Side-chain substitutions in a nanobody against a protein-tyrosine-phosphatase

The target was a protein-tyrosine-phosphatase from Gammaproteobacteria.

Target sequence: MQIQSVLCVCTGNICRSPLAEGLIQRDAPTMKVASAGIGAVVGGKMPVPAAAIAEREGLALDAHRGQQVTRPMLQSFELVLVMEAAQKDWLCTQFPESRGRIFLASHWTGGEDIIDPYRLSDDIFESAYAEIDKGVAQWLARLQPAGTGKHGTG

Starting nanobody, numbered sequentially along the chain: QVQLVESGGGLVQAGGSLRLSCTASGRTFSIFTMAWFRQAPGKEREFLATVMWALGLTYYMDSVKGRFTISRDKGKNTVYLQMDSLKPEDTAVYYCTALLVGDLDKEYWGQGTQVTVSS

Predicted complex (target, then binder):
């Protein structure tokens, strides 16, 4: 059995979880992936610094709009990656049936919260992106079959 | 469809240890997670711990973290709950559960095994 679907979750779904979604879509294109927020800016676009990172890194996120996490959404994805421990706690409280499949994006890289860069400096957006990138890379290395370890499944 | 059979329950003194086992049969290749719940008399079922089958990742409720350890043996299709430093308040029927890939809204349940912790 292999995990084939990942939902990326942060609070607003405009800065952090879309970048994680884009990284998974780029680096594991056969994976079903989406992103959502626990207090989403519904319909919101990514802030300029996050969109600039997405464009630079080749993440196909131009059409991204913030969306609120729902129970049916959680039930359609096997693995849930969050940016902060508080987001995990919130999801586990609201959706107890999803316990055991909600983990920090940083689980394999120290397990620390990835700071919300919203309305902060470009340096903070870059730092958050770097932590998301490292965390997602470690997750994908463990989810994909051995012998396909280059960028994408190629 | 999977069938789950718990074992290892019994009577134990406070401060003691007990290891529960739960063996799955049927569509075991589809197992996504296995988990332990318990239900004390007159109380609601309480989630305790879960393990993700493919990667062995675990999650624990704070009430048992540090005292209980969930583990699995994929070759035996078996999940374990090692329970240490048992207290009278751990007295309950313990249930094994499973979620399957592609059917995450259906939780499979064993019949339960009684654990009694005497003071």
């Amino acid at each position: 059995m292999q995990i084939q679907s990942v939902l990326c979750v942060c609070t607003g779904n405009i800065c952090r979880s879309p970048l994680a979604e884009g990284l998974i879509q780029r680096d594991a294109p056969t994976m079903k992936v989406a992103s959502a927020g626990i207090g989403a800016v519904v319909g919101g676009k990514m802030p300029v610094p996050a969109a600039a990172i997405a464009e630079r890194e080749g993440l196909a996120l131009d059409a991204h709009r913030g969306q609120q996490v729902t129970r049916p959404m959680l039930q359609s994805f096997e693995l849930v990656l969050v940016m902060e421990a508080a987001q995990k706690d919130w999801l586990c409280t609201q959706f107890p049936e999803s316990r055991g499949r909600i983990f920090l994006a940083s689980h394999w890289t120290g397990g620390e919260d990835i700071i919300d860069p919203y309305r902060l400096s470009d340096d903070i957006f870059e730092s958050a992106y770097a932590e998301i990138d490292k965390g997602v890379a470690q997750w994908l290395a463990r989810l994909q079959p051995a012998g396909t370890g280059k960028h994408g499944t190629g | 469809q999977v069938q789950l059979v718990e074992s290892g329950g019994g009577l134990v003194q406070a401060g003691g240890s007990l290891r529960l086992s739960c063996t799955a049969s049927g569509r075991t290749f589809s197992i996504f997670t296995m988990a332990w719940f318990r239900q004390a008399p007159g109380k609601e079922r309480e989630f305790l711990a879960t393990v993700m089958w493919a990667l062995g990742l675990t999650y624990y409720m704070d009430s048992v973290k540090g005292r209980f350890t969930i583990s699995r043996d994929k070759g035996k299709n078996t999940v374990y709950l090692q329970m240490d430093s048992l207290k009278p308040e751990d007295t309950a029927v313990y249930y094994c559960t499973a979620l399957l890939v592609g059917d995450l809204d259906k939780e499979y349940w064993g019949q339960g095994t009684q654990v009694t912790v005497s003071s």

All structures and binding outcomes here were predicted by computation, and none rests on an experimental measurement.

The first variant carried L99R in the nanobody's CDR3, and predicted binding was improved. The leucine had made no steady contact, whereas the arginine just reached target E97. A positive charge near this carboxylate may have helped even without close packing. This variant replaced the starting design as the baseline.

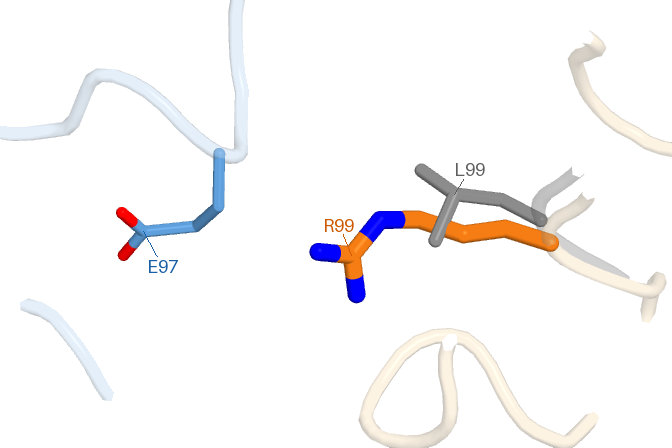
L99R beside target E97, with the old side chain in gray, the new one in orange and the target in blue. Each close-up shows one of several predicted models, with close polar atoms joined by dashes; some don't hold up in repeat predictions, and the text doesn't count them.

L57S, in CDR2, was predicted to be severely damaging. The leucine had rested against an aromatic patch formed by target F103, H107, W108 and W139, and with serine the nanobody could not be placed reliably. A small polar side chain probably could not cover these rings. The baseline kept L57.

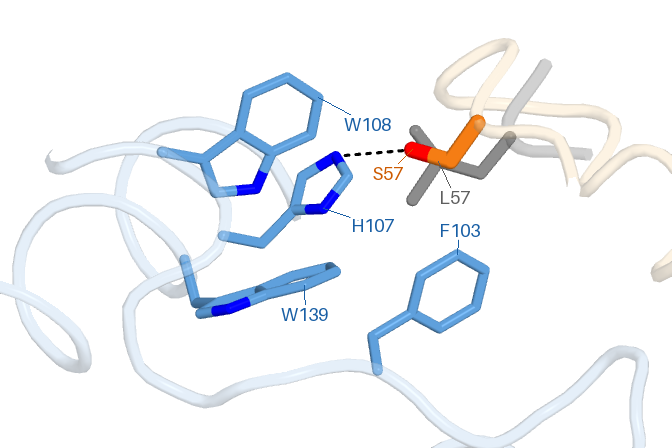
L57S with target F103, H107, W108 and W139.

With F32M + A54S, in CDR1 and CDR2 respectively, predicted binding was greatly improved. Nanobody F32 had lain against target I3, E78 and R101, and methionine kept the contacts with I3 and E78. Residue 54 only grazed target M1 and I3, before and after. Elsewhere, nanobody T33 settled against target G100, while D105 and the backbone of L104 formed hydrogen bonds to target Q75. Flexible methionine may have let the loops seat better, although this variant did not separate the two substitutions. Both were carried forward.

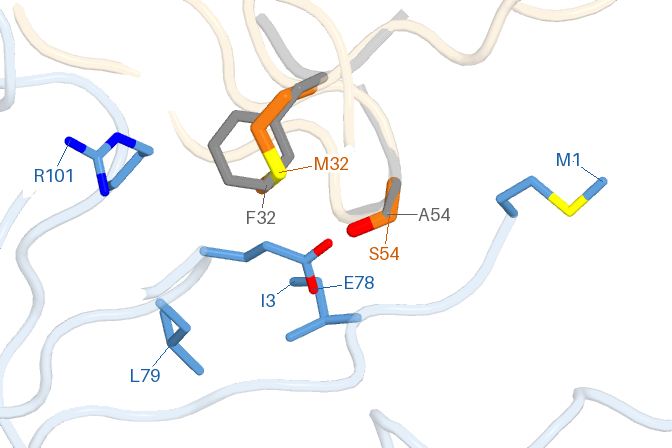
F32M + A54S with target M1, I3, E78, L79 and R101.

L55V, in CDR2, sharply reduced predicted binding. The baseline leucine touched target W139, whereas valine met target W108. Nanobody T33 lost target G100, and CDR3 shifted: L104 gave up target R101 and its hydrogen bond to Q75 for contacts with S76 and F77, and the backbone of nanobody G102 bonded to target E78. The shorter, β-branched side chain apparently disturbed the fit well beyond its own site. Leucine was retained.

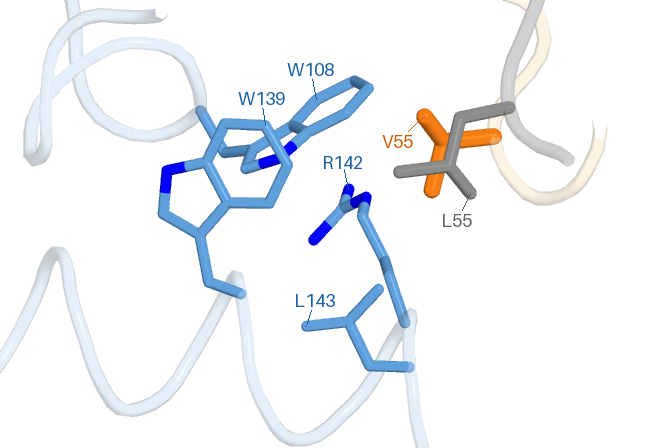
L55V with target W108, W139, R142 and L143.

The CDR3 substitution D105S was predicted to be advantageous. Aspartate had formed a hydrogen bond to target Q75, which serine scarcely reached, and the bond from the nanobody's L104 backbone to Q75 also disappeared. These losses did not explain the gain, though removing a negative charge from a loop near target E78 and E97 may have contributed. S105 entered the baseline.

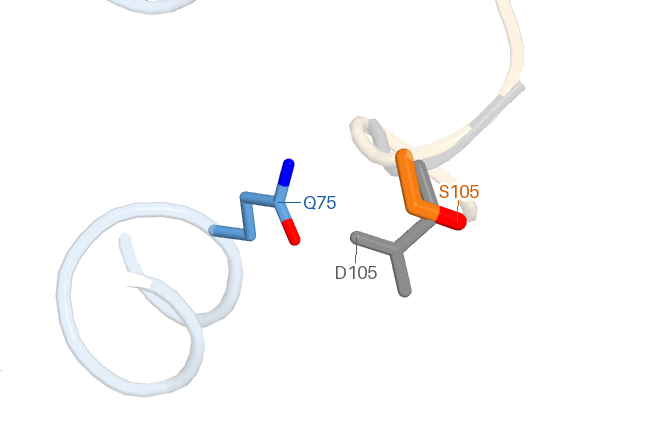
D105S beside target Q75.

Predicted binding was greatly reduced by L57N. Leucine's contacts with target F103, H107, W108 and W139 gave way to a complex that could not be modelled with confidence. Asparagine is close to leucine in size, which suggested that the patch needed nonpolar character as well as bulk. The baseline stood.

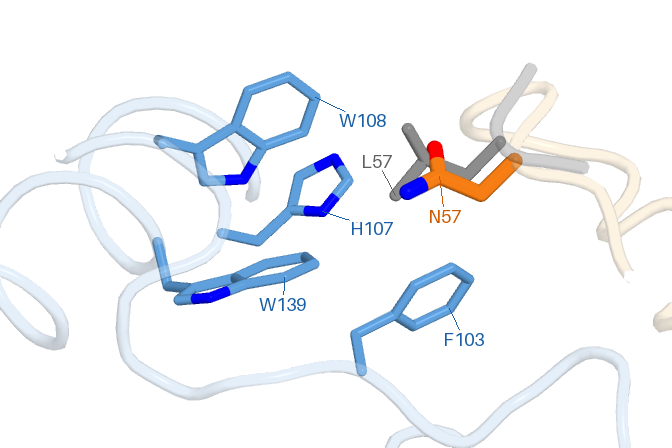
L57N with target F103, H107, W108 and W139.

L57S was tried again on the current baseline and was predicted to be severely damaging. Without leucine against the target's aromatic patch, once more no dependable arrangement emerged. The intervening gains evidently could not compensate, and the variant was dropped.

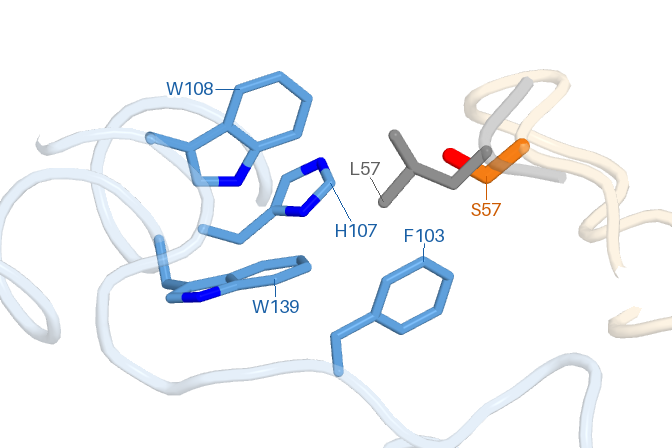
L57S on the later baseline, with target F103, H107, W108 and W139.

S54N left predicted binding essentially unchanged. Serine had only brushed target I3, while asparagine packed against it and formed a hydrogen bond to the backbone of target M1. Nanobody M32, however, lost its own contact with I3, so the gain and the loss may have cancelled. S54 stayed.

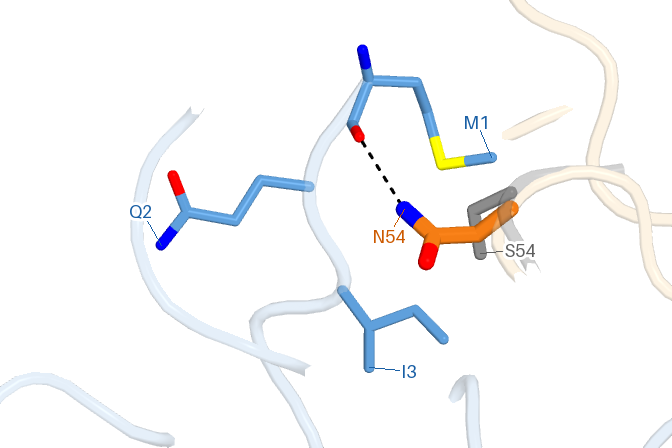
S54N with target M1, Q2 and I3.

R99Y + V101M, both in CDR3, improved predicted binding. Tyrosine, like arginine, made only glancing contact with target E97. Valine had hardly reached target E78, but methionine lay against target M1 and I3, and nanobody F29 also came to rest on M1. Better nonpolar coverage of the target's N-terminus was a plausible cause, but neither substitution was tested alone. The pair joined the baseline.

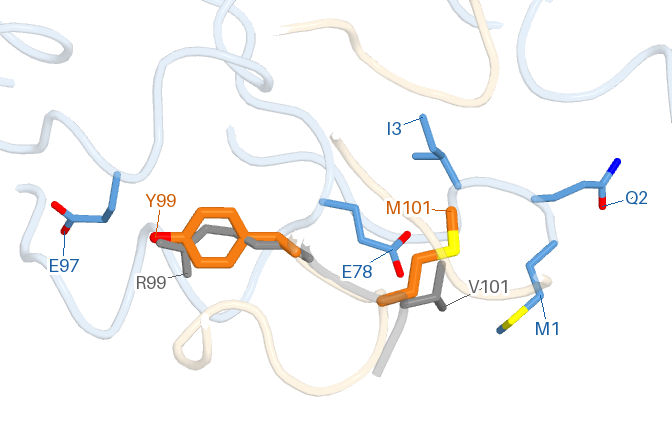
R99Y + V101M with target M1, Q2, I3, E78 and E97.

Y59R + S105G, in CDR2 and CDR3, was predicted to be strongly damaging. Tyrosine had packed against target K88, C92 and R99. Arginine formed hydrogen bonds to the backbone of target R99 and I102, but brought its positive charge close to that of K88. Glycine, like serine, merely skimmed target Q75. Nanobody M101 traded target I3 for E78, while nanobody F29 and L104 lost target M1 and R101, respectively. Charge repulsion may have been responsible, as may a CDR3 loosened by glycine. Neither substitution was kept.

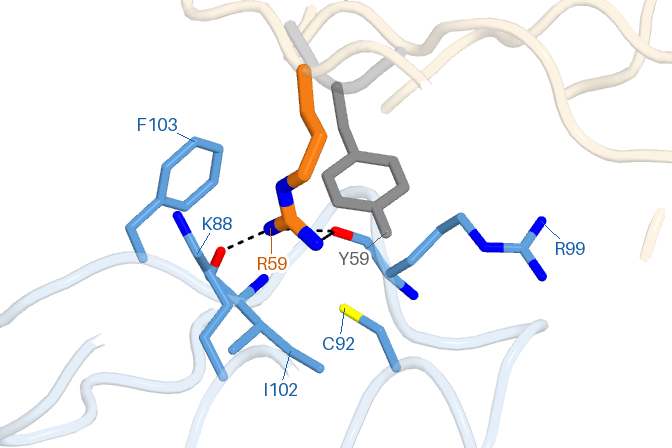
Y59R with target K88, C92, R99, I102 and F103.

For L55F + L57G, predicted binding was greatly reduced. Nanobody L55 had touched target W139, and L57 the wider aromatic patch, but the variant could not be positioned with any certainty. Given the other results at position 57, losing that side chain was probably enough, so the effect of phenylalanine at 55 remained unknown. Both leucines were retained.

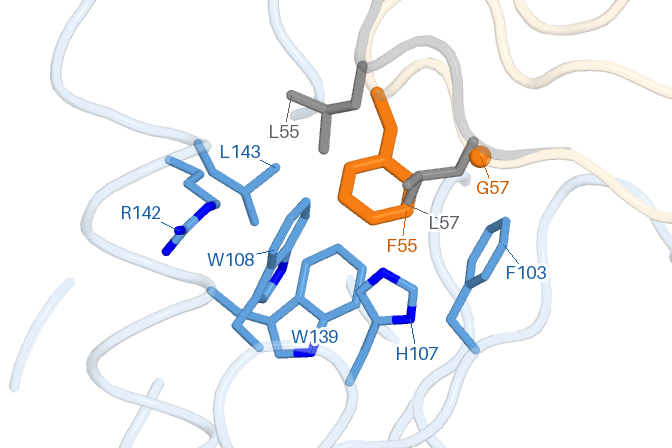
L55F + L57G laid onto the baseline's pose, with target F103, H107, W108, W139, R142 and L143.

T33Y, in CDR1, was predicted to be highly damaging. Threonine had sat against target G100. Tyrosine kept that contact, added target R101 and formed a hydrogen bond to the backbone of target E97. Meanwhile, nanobody M32 lost target R101 and nanobody L104 lost target Q75, although nanobody M101 gained target E78. The large ring seemed to make its contacts at its neighbours' expense, and the baseline kept threonine.

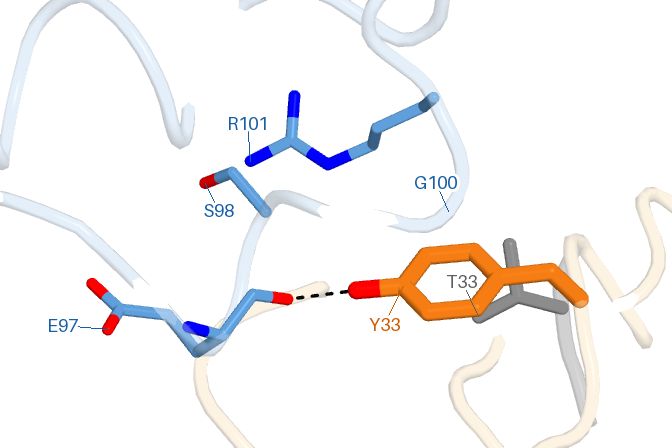
T33Y with target E97, S98, G100 and R101.

Y99D reduced predicted binding by a wide margin. Both side chains made only marginal contact with target E97, but with aspartate, nanobody F29 lost target M1 and nanobody Y59 lost target C92. Repulsion between carboxylates was a reasonable inference, consistent with the earlier benefit of arginine here. Y99 remained.

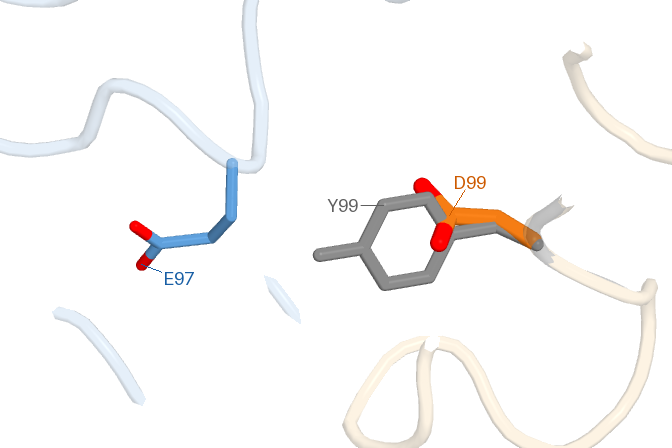
Y99D beside target E97.

M32F restored the starting residue, and predicted binding was greatly reduced. Both side chains contacted target I3, E78 and R101, but with phenylalanine, nanobody M101 no longer reached I3. The rigid ring may have hindered packing around the target's N-terminus. This variant isolated position 32 and supported keeping methionine, at least in this background.

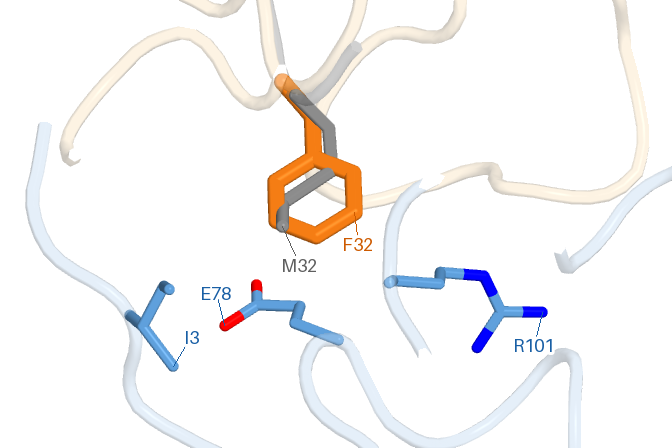
M32F with target I3, E78 and R101.

Y59Q was predicted to be tolerated, with little change either way. In place of tyrosine's packing against target K88, C92 and R99, glutamine formed hydrogen bonds to K88 and the backbone of target R99 and I102, and touched target F103. Arginine had bonded to the same backbone positions, so the contrast was consistent with a penalty for positive charge, though S105G clouded that comparison. The baseline kept Y59.

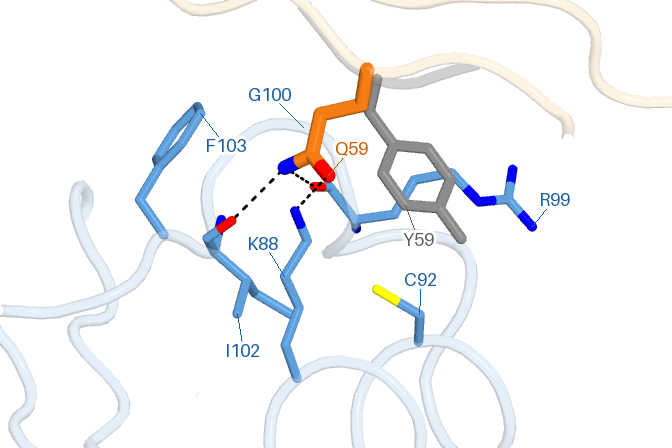
Y59Q with target K88, C92, R99, G100, I102 and F103.

The best design overall was the baseline established by R99Y + V101M, which differed from the start by F32M + A54S + L99Y + V101M + D105S. Its predicted binding was greatly improved over that of the starting nanobody, and its interface was modelled with confidence.

Final sequence: QVQLVESGGGLVQAGGSLRLSCTASGRTFSIMTMAWFRQAPGKEREFLATVMWSLGLTYYMDSVKGRFTISRDKGKNTVYLQMDSLKPEDTAVYYCTAYLMGDLSKEYWGQGTQVTVSS

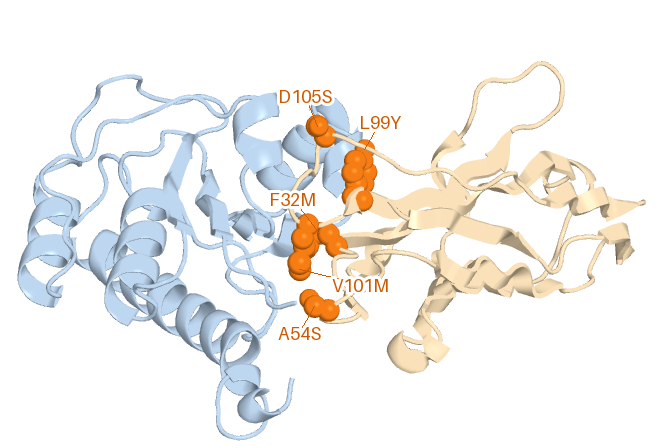
The whole final complex, with the target in pale blue, the nanobody in pale orange and the side chains that differ from the start as orange spheres.

Above all, the predictions favored nonpolar CDR2 side chains on the target's aromatic patch: leucine at 57 against F103, H107, W108 and W139, and leucine at 55 against W139. Around target M1 and I3 they favored flexible nonpolar residues, namely methionine at nanobody position 32 and, less certainly, at 101, alongside F29 and M52. Compact threonine suited position 33 opposite target G100, and either tyrosine or glutamine suited position 59 beside target K88. In CDR3, arginine or tyrosine served at 99, and serine was preferred to aspartate at 105. Nanobody F47, T50 and L104 also contributed contacts but were never varied.

The predictions disfavored polar residues or, probably, glycine at nanobody position 57, as well as valine at 55, aromatic bulk at 32 or 33, negative charge at 99 and possibly positive charge at 59. Added hydrogen bonds did not reliably improve predicted binding, and preserving the nonpolar packing while keeping like charges apart appeared to matter more.